Designing a minibinder against ModD

A phenylalanine on a loop, followed directly by a proline and a glycine, marks this site on ModD, a putative pyrophosphorylase from Paenibacillus. The starting design is a helical minibinder of 64 residues. Every structure and binding verdict here comes from computation, not from experiment.

Target sequence: MIYISDEAIDRMIGEDVPYVDLTTWALDIGEKPGTIEYFSREAAVLCGTEEVLRMFAKLGVTPVFSLPSGTKVEPGQIYLSGKGTARSLHMAWKVTQNLLECCSGIATKTRRIVDKVKSVNPNVSVVSTRKSFPGTKAMSVKAILCGGAAPHRLGLSETVLVFKEHASFCGGPDAFVERISELKSKVPEKKLVVETDSIEYGLRLCRAGVDCLQFDKLPPDVLLAGSAELRAANPNVVLLAAGGIDEHNAEAYAASGVDVLVTTSLFFAKPLDMSVRLLPDGE

Starting binder sequence: SFPERMLELAEALRDGLISPFEFYAQAIDAEEESGDEDAEEYMEAVFEAYERGDLAEYRRRYVR

Predicted starting complex, target first:
């Protein structure tokens, strides 16, 4: 479960609801009782039903039925419902549908990619990057967890991850290698991760004691050939592949001898078709 | 253009005119409509510029 603040819930509701639903007011239907039902037109892994319940509380909808995030649902299956006045239901309708469509889209795409990877090699993990859509980070992380992936890291303070852009401030890649022992002494409880696009430099990093190597945009056959040599140099090294990995090439990378696939494509899921129906009570 | 469309959406998000999931949905729609080979690059760039609070740099680099 990911912590989502009330301020984040309010922001998800957005400005479209802050004043008046003009159509409901003009039609004089606002006090009429009704039911809202959520169902998917596609097979889906749910994400966001708990947050919808919190939106219901803020918007005056009484929940009736809810399945938890992570649940697999079939097309046509009702997974969430509530009761309220037409005013409350119309205020809830689009914001809750949009949340469920986006987050369940990420969760479902993530599950699909994870299943493909595990079918090739069950020991390979799939992780996201920090490049979620702005303002969606907490829900995007929840969605990839629902889909069976994990975050690579959640922020700058969480891990030691060295890019060439860091090494350049150390005097370049050769000078950086000389500083690895010092760096490990400074943060001995953290794994040291270094990104490179070179197996040869990776071998130098392994010999210098780097814990994890993240290979940027190397082809799967290059990684496969290099992985045996890298593990011989450091049997405990963790190997990650990153850069350009998506659902079309994930299986090839799963066969490349690495332990972890790093991909942003999990977050770029098309919103699922997760339909909603509003019915007056007595129908 | 797609880079210009991304800037407009990011400015709307910064200004509170759309919610984060409205931004998400509209950005994906724009990507599909454009067919721009570089769409993912522009999206990553605008995300970084938004997080830094520097959409002006994105505008200078990609829209002009």
């Amino acid at each position: 479960m990911i912590y989502i603040s009330d301020e984040a819930i309010d922001r998800m509701i957005g400005e479209d609801v802050p004043y008046v639903d003009l159509t409901t007011w003009a039609l004089d239907i606002g006090e009429k009782p009704g039911t809202i039902e959520y169902f998917s037109r596609e097979a889906a892994v749910l994400c966001g039903t708990e947050e919808v319940l919190r939106m219901f509380a803020k918007l005056g909808v009484t929940p009736v039925f809810s399945l938890p995030s992570g649940t697999k649902v079939e097309p046509g299956q009702i997974y969430l419902s509530g009761k309220g006045t037409a005013r409350s239901l119309h205020m809830a309708w689009k914001v809750t549908q949009n949340l469920l469509e986006c987050c369940s889209g990420i969760a479902t795409k993530t599950r699909r990619i994870v299943d493909k990877v595990k079918s090739v090699n069950p020991n390979v993990s799939v992780v996201s990057t920090r490049k979620s859509f702005p303002g969606t980070k907490a829900m995007s992380v929840k969605a990839i967890l629902c889909g069976g992936a994990a975050p690579h890291r959640l922020g700058l303070s969480e891990t030691v991850l060295v890019f060439k852009e860091h090494a350049s401030f150390c005097g370049g890649p050769d000078a950086f290698v000389e500083r690895i022992s010092e760096l490990k002494s400074k943060v001995p409880e953290k794994k040291l991760v270094v990104e490179t696009d070179s197996i040869e430099y990776g071998l130098r990093l392994c010999r210098a004691g780097v814990d994890c190597l993240q290979f940027d945009k190397l082809p799967p056959d290059v990684l496969l050939a290099g992985s045996a040599e890298l593990r011989a140099a450091n049997p405990n090294v963790v190997l990650l592949a990153a850069g350009g990995i998506d659902e079309h090439n994930a299986e090839a990378y799963a066969a490349s001898g690495v332990d972890v696939l790093v991909t942003t494509s999990l977050f770029f899921a098309k919103p699922l078709d997760m339909s909603v129906r509003l019915l007056p009570d007595g129908e | 253009s797609f880079p210009e469309r991304m800037l407009e959406l990011a400015e709307a998000l910064r200004d509170g005119l759309i919610s984060p999931f409205e931004f998400y949905a509209q950005a994906i729609d724009a990507e599909e409509e454009s067919g721009d080979e570089d769409a993912e690059e522009y999206m990553e760039a605008v995300f970084e510029a938004y997080e830094r609070g520097d959409l002006a740099e994105y505008r200078r680099r990609y829209v002009r």

The binder's second and third helices face the target's Phe133 and Pro134, with Phe268 and Lys131 nearby. Each variant is compared with the parent sequence, meaning the best design up to that point. All substitutions are in the binder.

How would p.Phe23Asp + p.Glu51Asp change the binder's engagement with the target? It is predicted to weaken engagement. In the parent sequence, Phe23 on the second helix rests against the target's Phe133 and Pro134, while Glu51 on the third only grazes Pro134. The variant cannot be placed reliably. A short, charged side chain plausibly suits this nonpolar patch poorly, although the two substitutions are not tested apart.

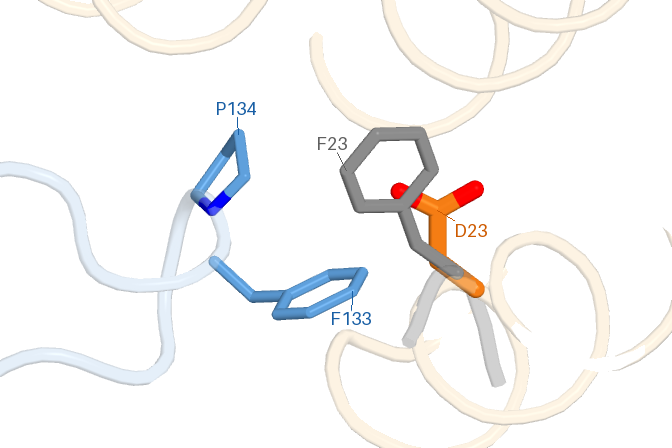
The p.Phe23Asp substitution beside target Phe133 and Pro134, with the old side chain gray, the new one orange and target residues blue. Here and below, any dashes link polar atoms that lie close in one sampled model; the discussion ignores those that don't recur across predictions.

Does p.Leu17Tyr + p.Ser19Phe weaken binding? Yes, it is predicted to. Both positions lie in the loop before the binder's second helix, where Leu17 has no lasting contact and Ser19 just brushes the target's Arg11 and Met12. No dependable binding arrangement emerges. Two aromatic rings may crowd this edge, but the sparse original contacts explain little.

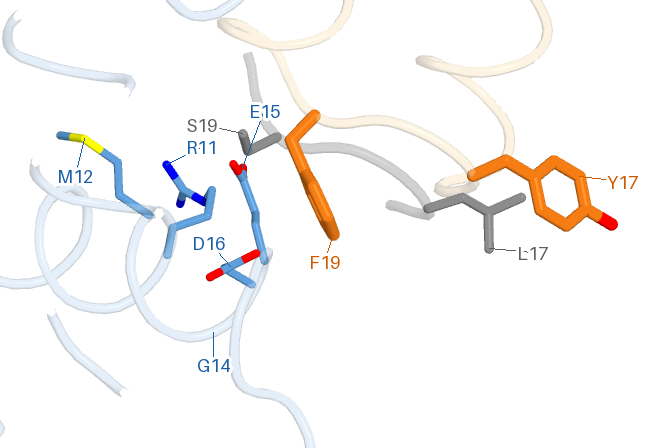
The p.Leu17Tyr and p.Ser19Phe substitutions near target Arg11, Met12, Glu15 and Asp16.

Is p.Ala27Ser + p.Glu31Met a favourable change for binding the target? Yes, the prediction is favourable. On the second helix, Ser27 touches the target's Phe133 just as alanine does, and neither residue at 31 makes steady contact. Elsewhere, binder Ser19 and Ile28 gain contact with target Glu15 and Lys270 respectively, while binder Tyr24 loses its hydrogen bond to the target backbone at Phe267. The substituted residues' own contacts do not explain the gain. Both substitutions enter the parent sequence.

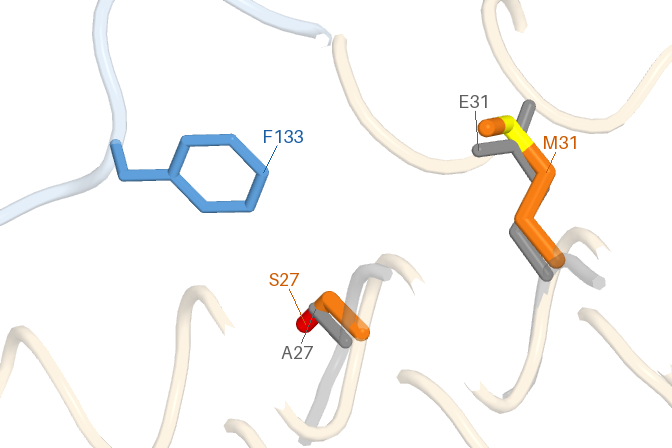
The p.Ala27Ser and p.Glu31Met substitutions with target Phe133.

Is the p.Ile28Asn + p.Phe47Leu + p.Glu51Tyr variant expected to keep, gain or lose binding? It is likely to gain binding. Ile28 lies against the target's Phe133, Phe268, Lys270 and Pro271, whereas Asn28 touches Phe268 and Ala269 and hydrogen bonds to the Ala269 backbone. On the third helix, Leu47 gives up target Ser132 but keeps Phe133, Pro134 and Phe268. Tyr51 reaches further than glutamate, lying against Lys131 and Pro134 and hydrogen bonding to the Ser132 backbone.

Binder Met31 now meets target Phe268, Glu32 meets Lys270, and Glu40 forms a salt bridge with Lys109, though Tyr24 loses its packing against Ala269. Pairing polar side chains with exposed loop backbone may help, but no single substitution can take the credit. All three are carried forward.

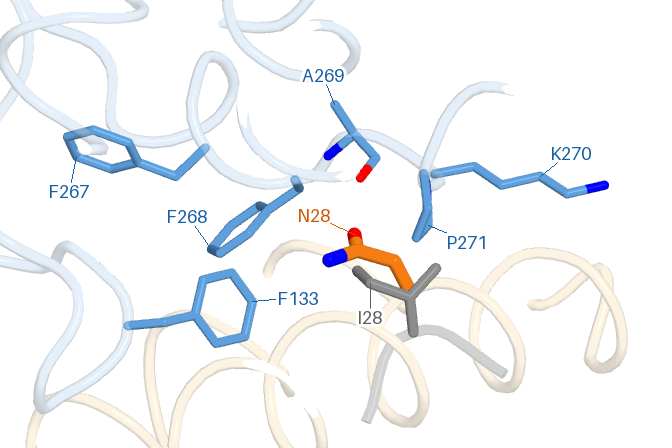
The p.Ile28Asn substitution beside target Phe133 and the stretch from Phe267 to Pro271.

Hypothetically, would p.Ala25Phe + p.Met31Ile make this binder worse or better at binding? Worse, by prediction. On the second helix, Ala25 only skims the target's Cys102 and Pro271, while Phe25 presses against Asn98 and Pro271. However, Ile31 loses methionine's contact with Phe268, and binder Phe21 comes away from target Cys103, Thr136 and Met139. The added ring may shift the helix, or the branched isoleucine may lack the necessary reach.

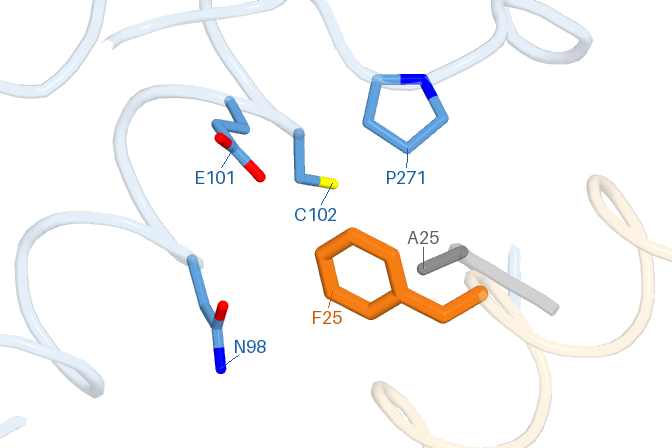
The p.Ala25Phe substitution among target Asn98, Glu101, Cys102 and Pro271.

Is complex formation favoured or disfavoured by p.Tyr24Leu + p.Asn28Tyr + p.Glu32Asp? It is strongly disfavoured in the model, which finds no trustworthy placement. All three positions share a face of the second helix. In the parent sequence, Tyr24 contacts the target's Cys102, Ile106, Phe133 and Pro271 and hydrogen bonds to the backbone of Cys102 and Ala269. Asn28 also bonds to Ala269, and Glu32 touches Lys270. A bulky ring replacing the small amide at 28 could disrupt the fit, but that effect is not isolated.

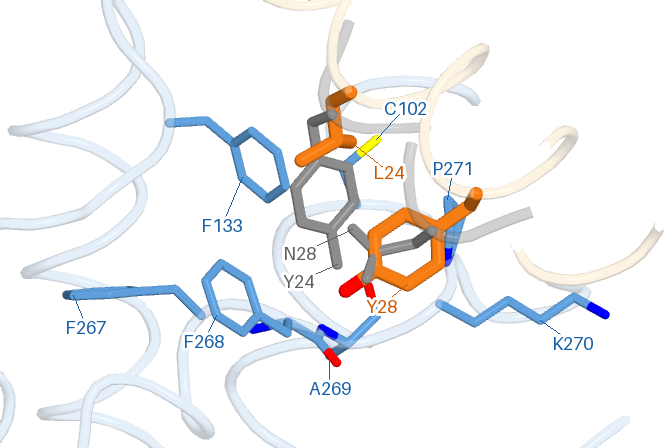
The p.Tyr24Leu and p.Asn28Tyr substitutions near target Cys102, Phe133, Phe268 and Ala269.

How would p.Pro20Ser + p.Glu40Arg + p.Tyr51Phe change engagement? It is predicted to weaken it greatly, leaving the binder's position uncertain. Pro20, at the start of the second helix, normally sits against the target's Gly135. Arginine at 40, on the third helix, reverses the charge that pairs with target Lys109, and phenylalanine at 51 lacks the hydroxyl available to bond with target Ser132. Either change could be costly, and a contribution from Ser20 cannot be excluded.

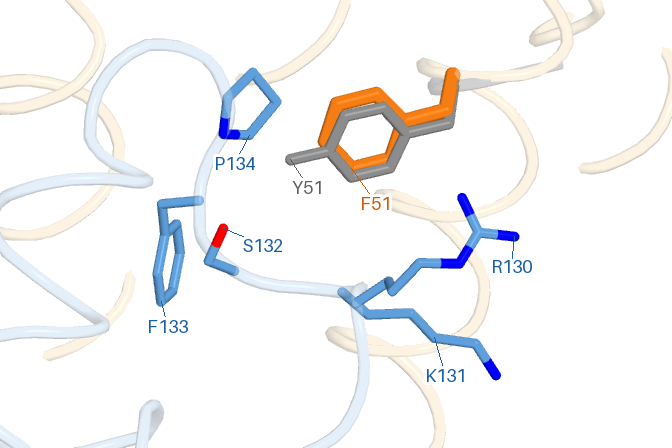
The p.Tyr51Phe substitution near target Lys131, Ser132 and Pro134, with the variant laid onto the earlier design's pose.

Does p.Tyr24Met weaken binding? No, it is predicted to strengthen it. Methionine gives up tyrosine's backbone hydrogen bonds and its contacts with the target's Ile106 and Pro271, but keeps Cys102 and Phe133 and adds Thr136. Binder Asn28 gains contact with Phe133 and a hydrogen bond to the Phe267 backbone. Meanwhile, binder Phe21, Leu47 and Glu48 lose packing against target Cys103, Pro134 and Lys131 respectively.

A slimmer, flexible side chain may let the helix settle so that Asn28 fits better. Nonpolar character alone may not suffice, since leucine here is part of an earlier, much poorer variant. Met24 joins the parent sequence.

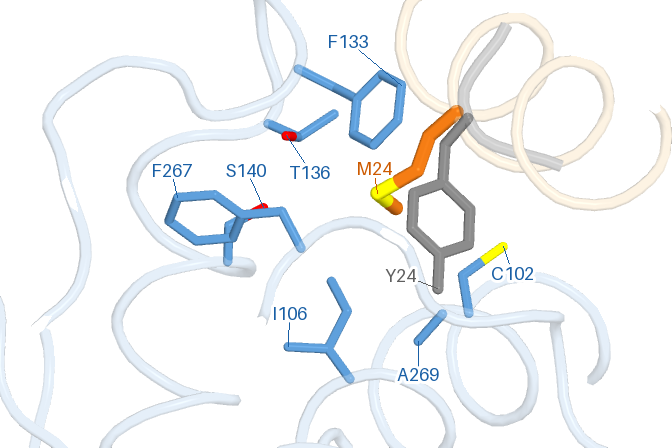
The p.Tyr24Met substitution among target Cys102, Ile106, Phe133 and Thr136.

Could p.Glu40Thr be a favourable change for binding? No, it is computed to be unfavourable. Glu40 makes a salt bridge with the target's Lys109 and a hydrogen bond with Ser265, despite lying near the like charge of Asp246. Threonine keeps only the contact with Phe268. Binder Glu44 also loses its hydrogen bond to target Thr264 and its packing against Lys131. A long, acidic side chain appears worth the nearby repulsion.

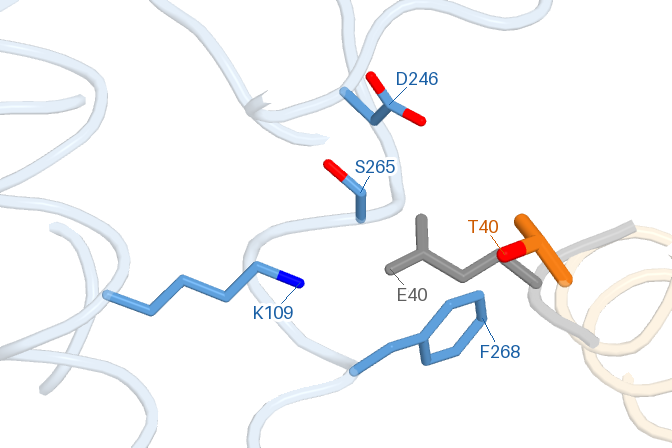
The p.Glu40Thr substitution with target Lys109, Asp246, Ser265 and Phe268.

Should p.Pro20Ile + p.Phe23Glu be expected to keep, gain or lose binding? It is likely to lose a great deal, and no reliable complex is modelled. Isoleucine adds bulk where proline meets the target's Gly135, and glutamate replaces the ring against Phe133 and Pro134. This echoes the aspartate variant and suggests that position 23 tolerates acids poorly, though each comes with a second substitution.

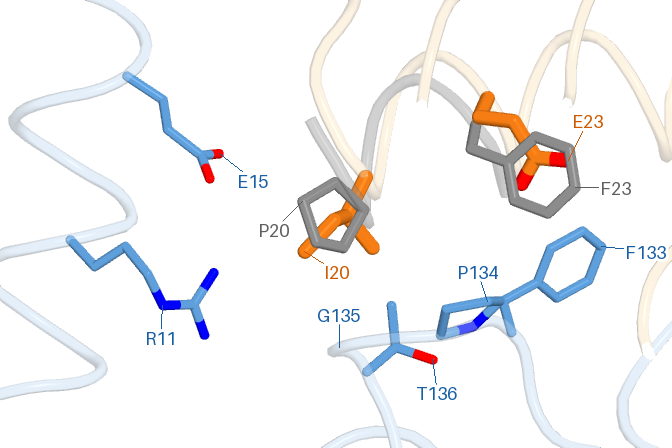
The p.Pro20Ile and p.Phe23Glu substitutions beside the target loop from Phe133 to Thr136.

Would p.Glu32Asp alone make the binder worse or better? Neither, according to the prediction. Aspartate keeps contact with the target's Lys270 and adds a salt bridge to it, perhaps worth little because water competes for such charges. This suggests that the earlier loss involving Asp32 owes more to positions 24 and 28. The parent sequence keeps Glu32.

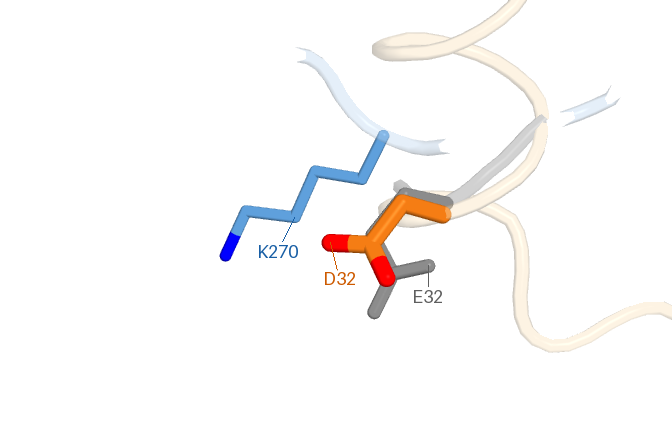
The p.Glu32Asp substitution beside target Lys270.

Is complex formation favoured or disfavoured by p.Phe23Tyr? Neither, as modelled formation is about the same. Tyrosine covers the target's Phe133 and Pro134 as phenylalanine does, and binder Leu47 regains contact with Pro134. The ring seems to be the useful part, with the hydroxyl merely tolerated. Phe23 stays.

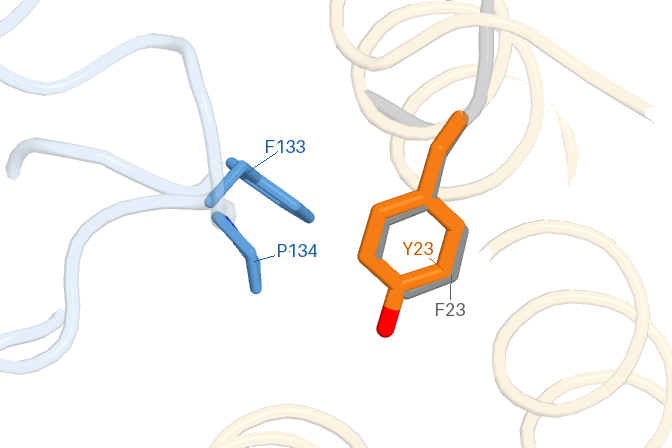
The p.Phe23Tyr substitution against target Phe133 and Pro134.

How would p.Ser19Thr + p.Leu47Met + p.Tyr50Gly alter engagement? Predicted engagement falls sharply. Thr19 preserves the contact with the target's Glu15, and Met47 preserves those with Phe133 and Phe268. Gly50, on the third helix, loses tyrosine's contact with Pro134. Removing that ring and adding a residue that tends to destabilise helices is the likeliest cause, although it is not tested alone.

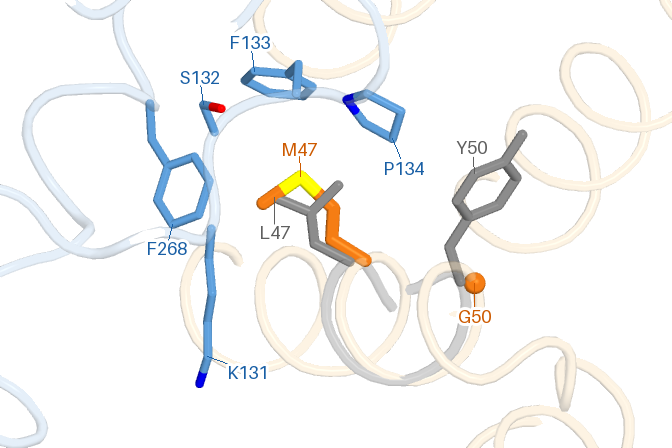
The p.Leu47Met and p.Tyr50Gly substitutions near target Phe133, Pro134 and Phe268.

Does p.Met6Leu + p.Pro20Ala + p.Glu57Ala weaken binding? No, predicted binding looks essentially unaffected. Positions 6 and 57, on the first and fourth helices, have no sustained target contact before or after. Ala20 sits against the target's Gly135 as proline does, so proline itself seems dispensable. None of these substitutions is kept.

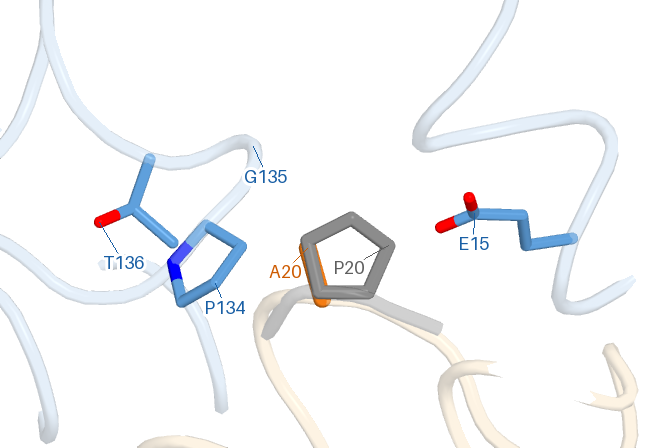
The p.Pro20Ala substitution near target Glu15, Pro134, Gly135 and Thr136.

The best design overall carries p.Tyr24Met + p.Ala27Ser + p.Ile28Asn + p.Glu31Met + p.Phe47Leu + p.Glu51Tyr. Its interface is modelled with confidence, and its predicted binding is far better than that of the starting design.

Final binder sequence: SFPERMLELAEALRDGLISPFEFMAQSNDAMEESGDEDAEEYMEAVLEAYYRGDLAEYRRRYVR

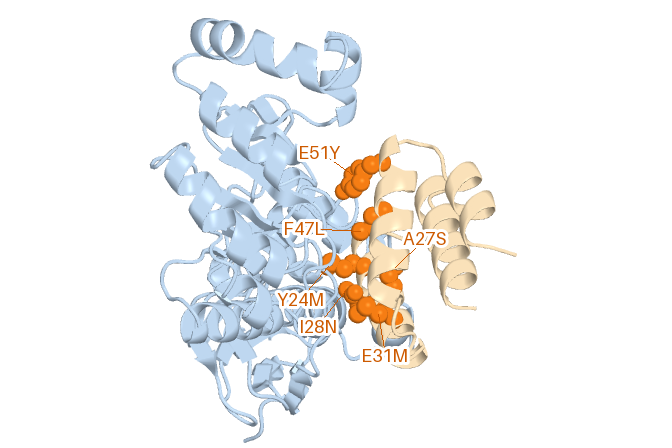
The whole final complex, with the target pale blue, the binder pale orange and side chains that differ from the start as orange spheres.

The predictions favour a largely nonpolar cover over the target's Phe133, Pro134 and Phe268. The binder supplies it with phenylalanine or tyrosine at 23, flexible methionine at 24, and Met31, Met43, Leu47 and Tyr50. Binder Phe21, never varied, lies against target Met12, Leu99, Thr136 and Met139, and compact proline or alanine at 20 suits target Gly135.

Around that core, the predictions favour polar partners. Binder Asn28 bonds to the target backbone at Phe267 and Ala269, Tyr51 bonds to the backbone at Ser132, and Glu40 reaches Lys109 and Ser265. Binder Glu44 and Glu48 pair with target Lys131, while either acid serves at 32.

The clearest thing to avoid is trading Glu40 for a short, uncharged residue. On the less certain evidence of combined substitutions, the predictions also argue against acids at 23, glycine at 50, a positive charge at 40, and bulky rings at 17, 19, 25 or 28.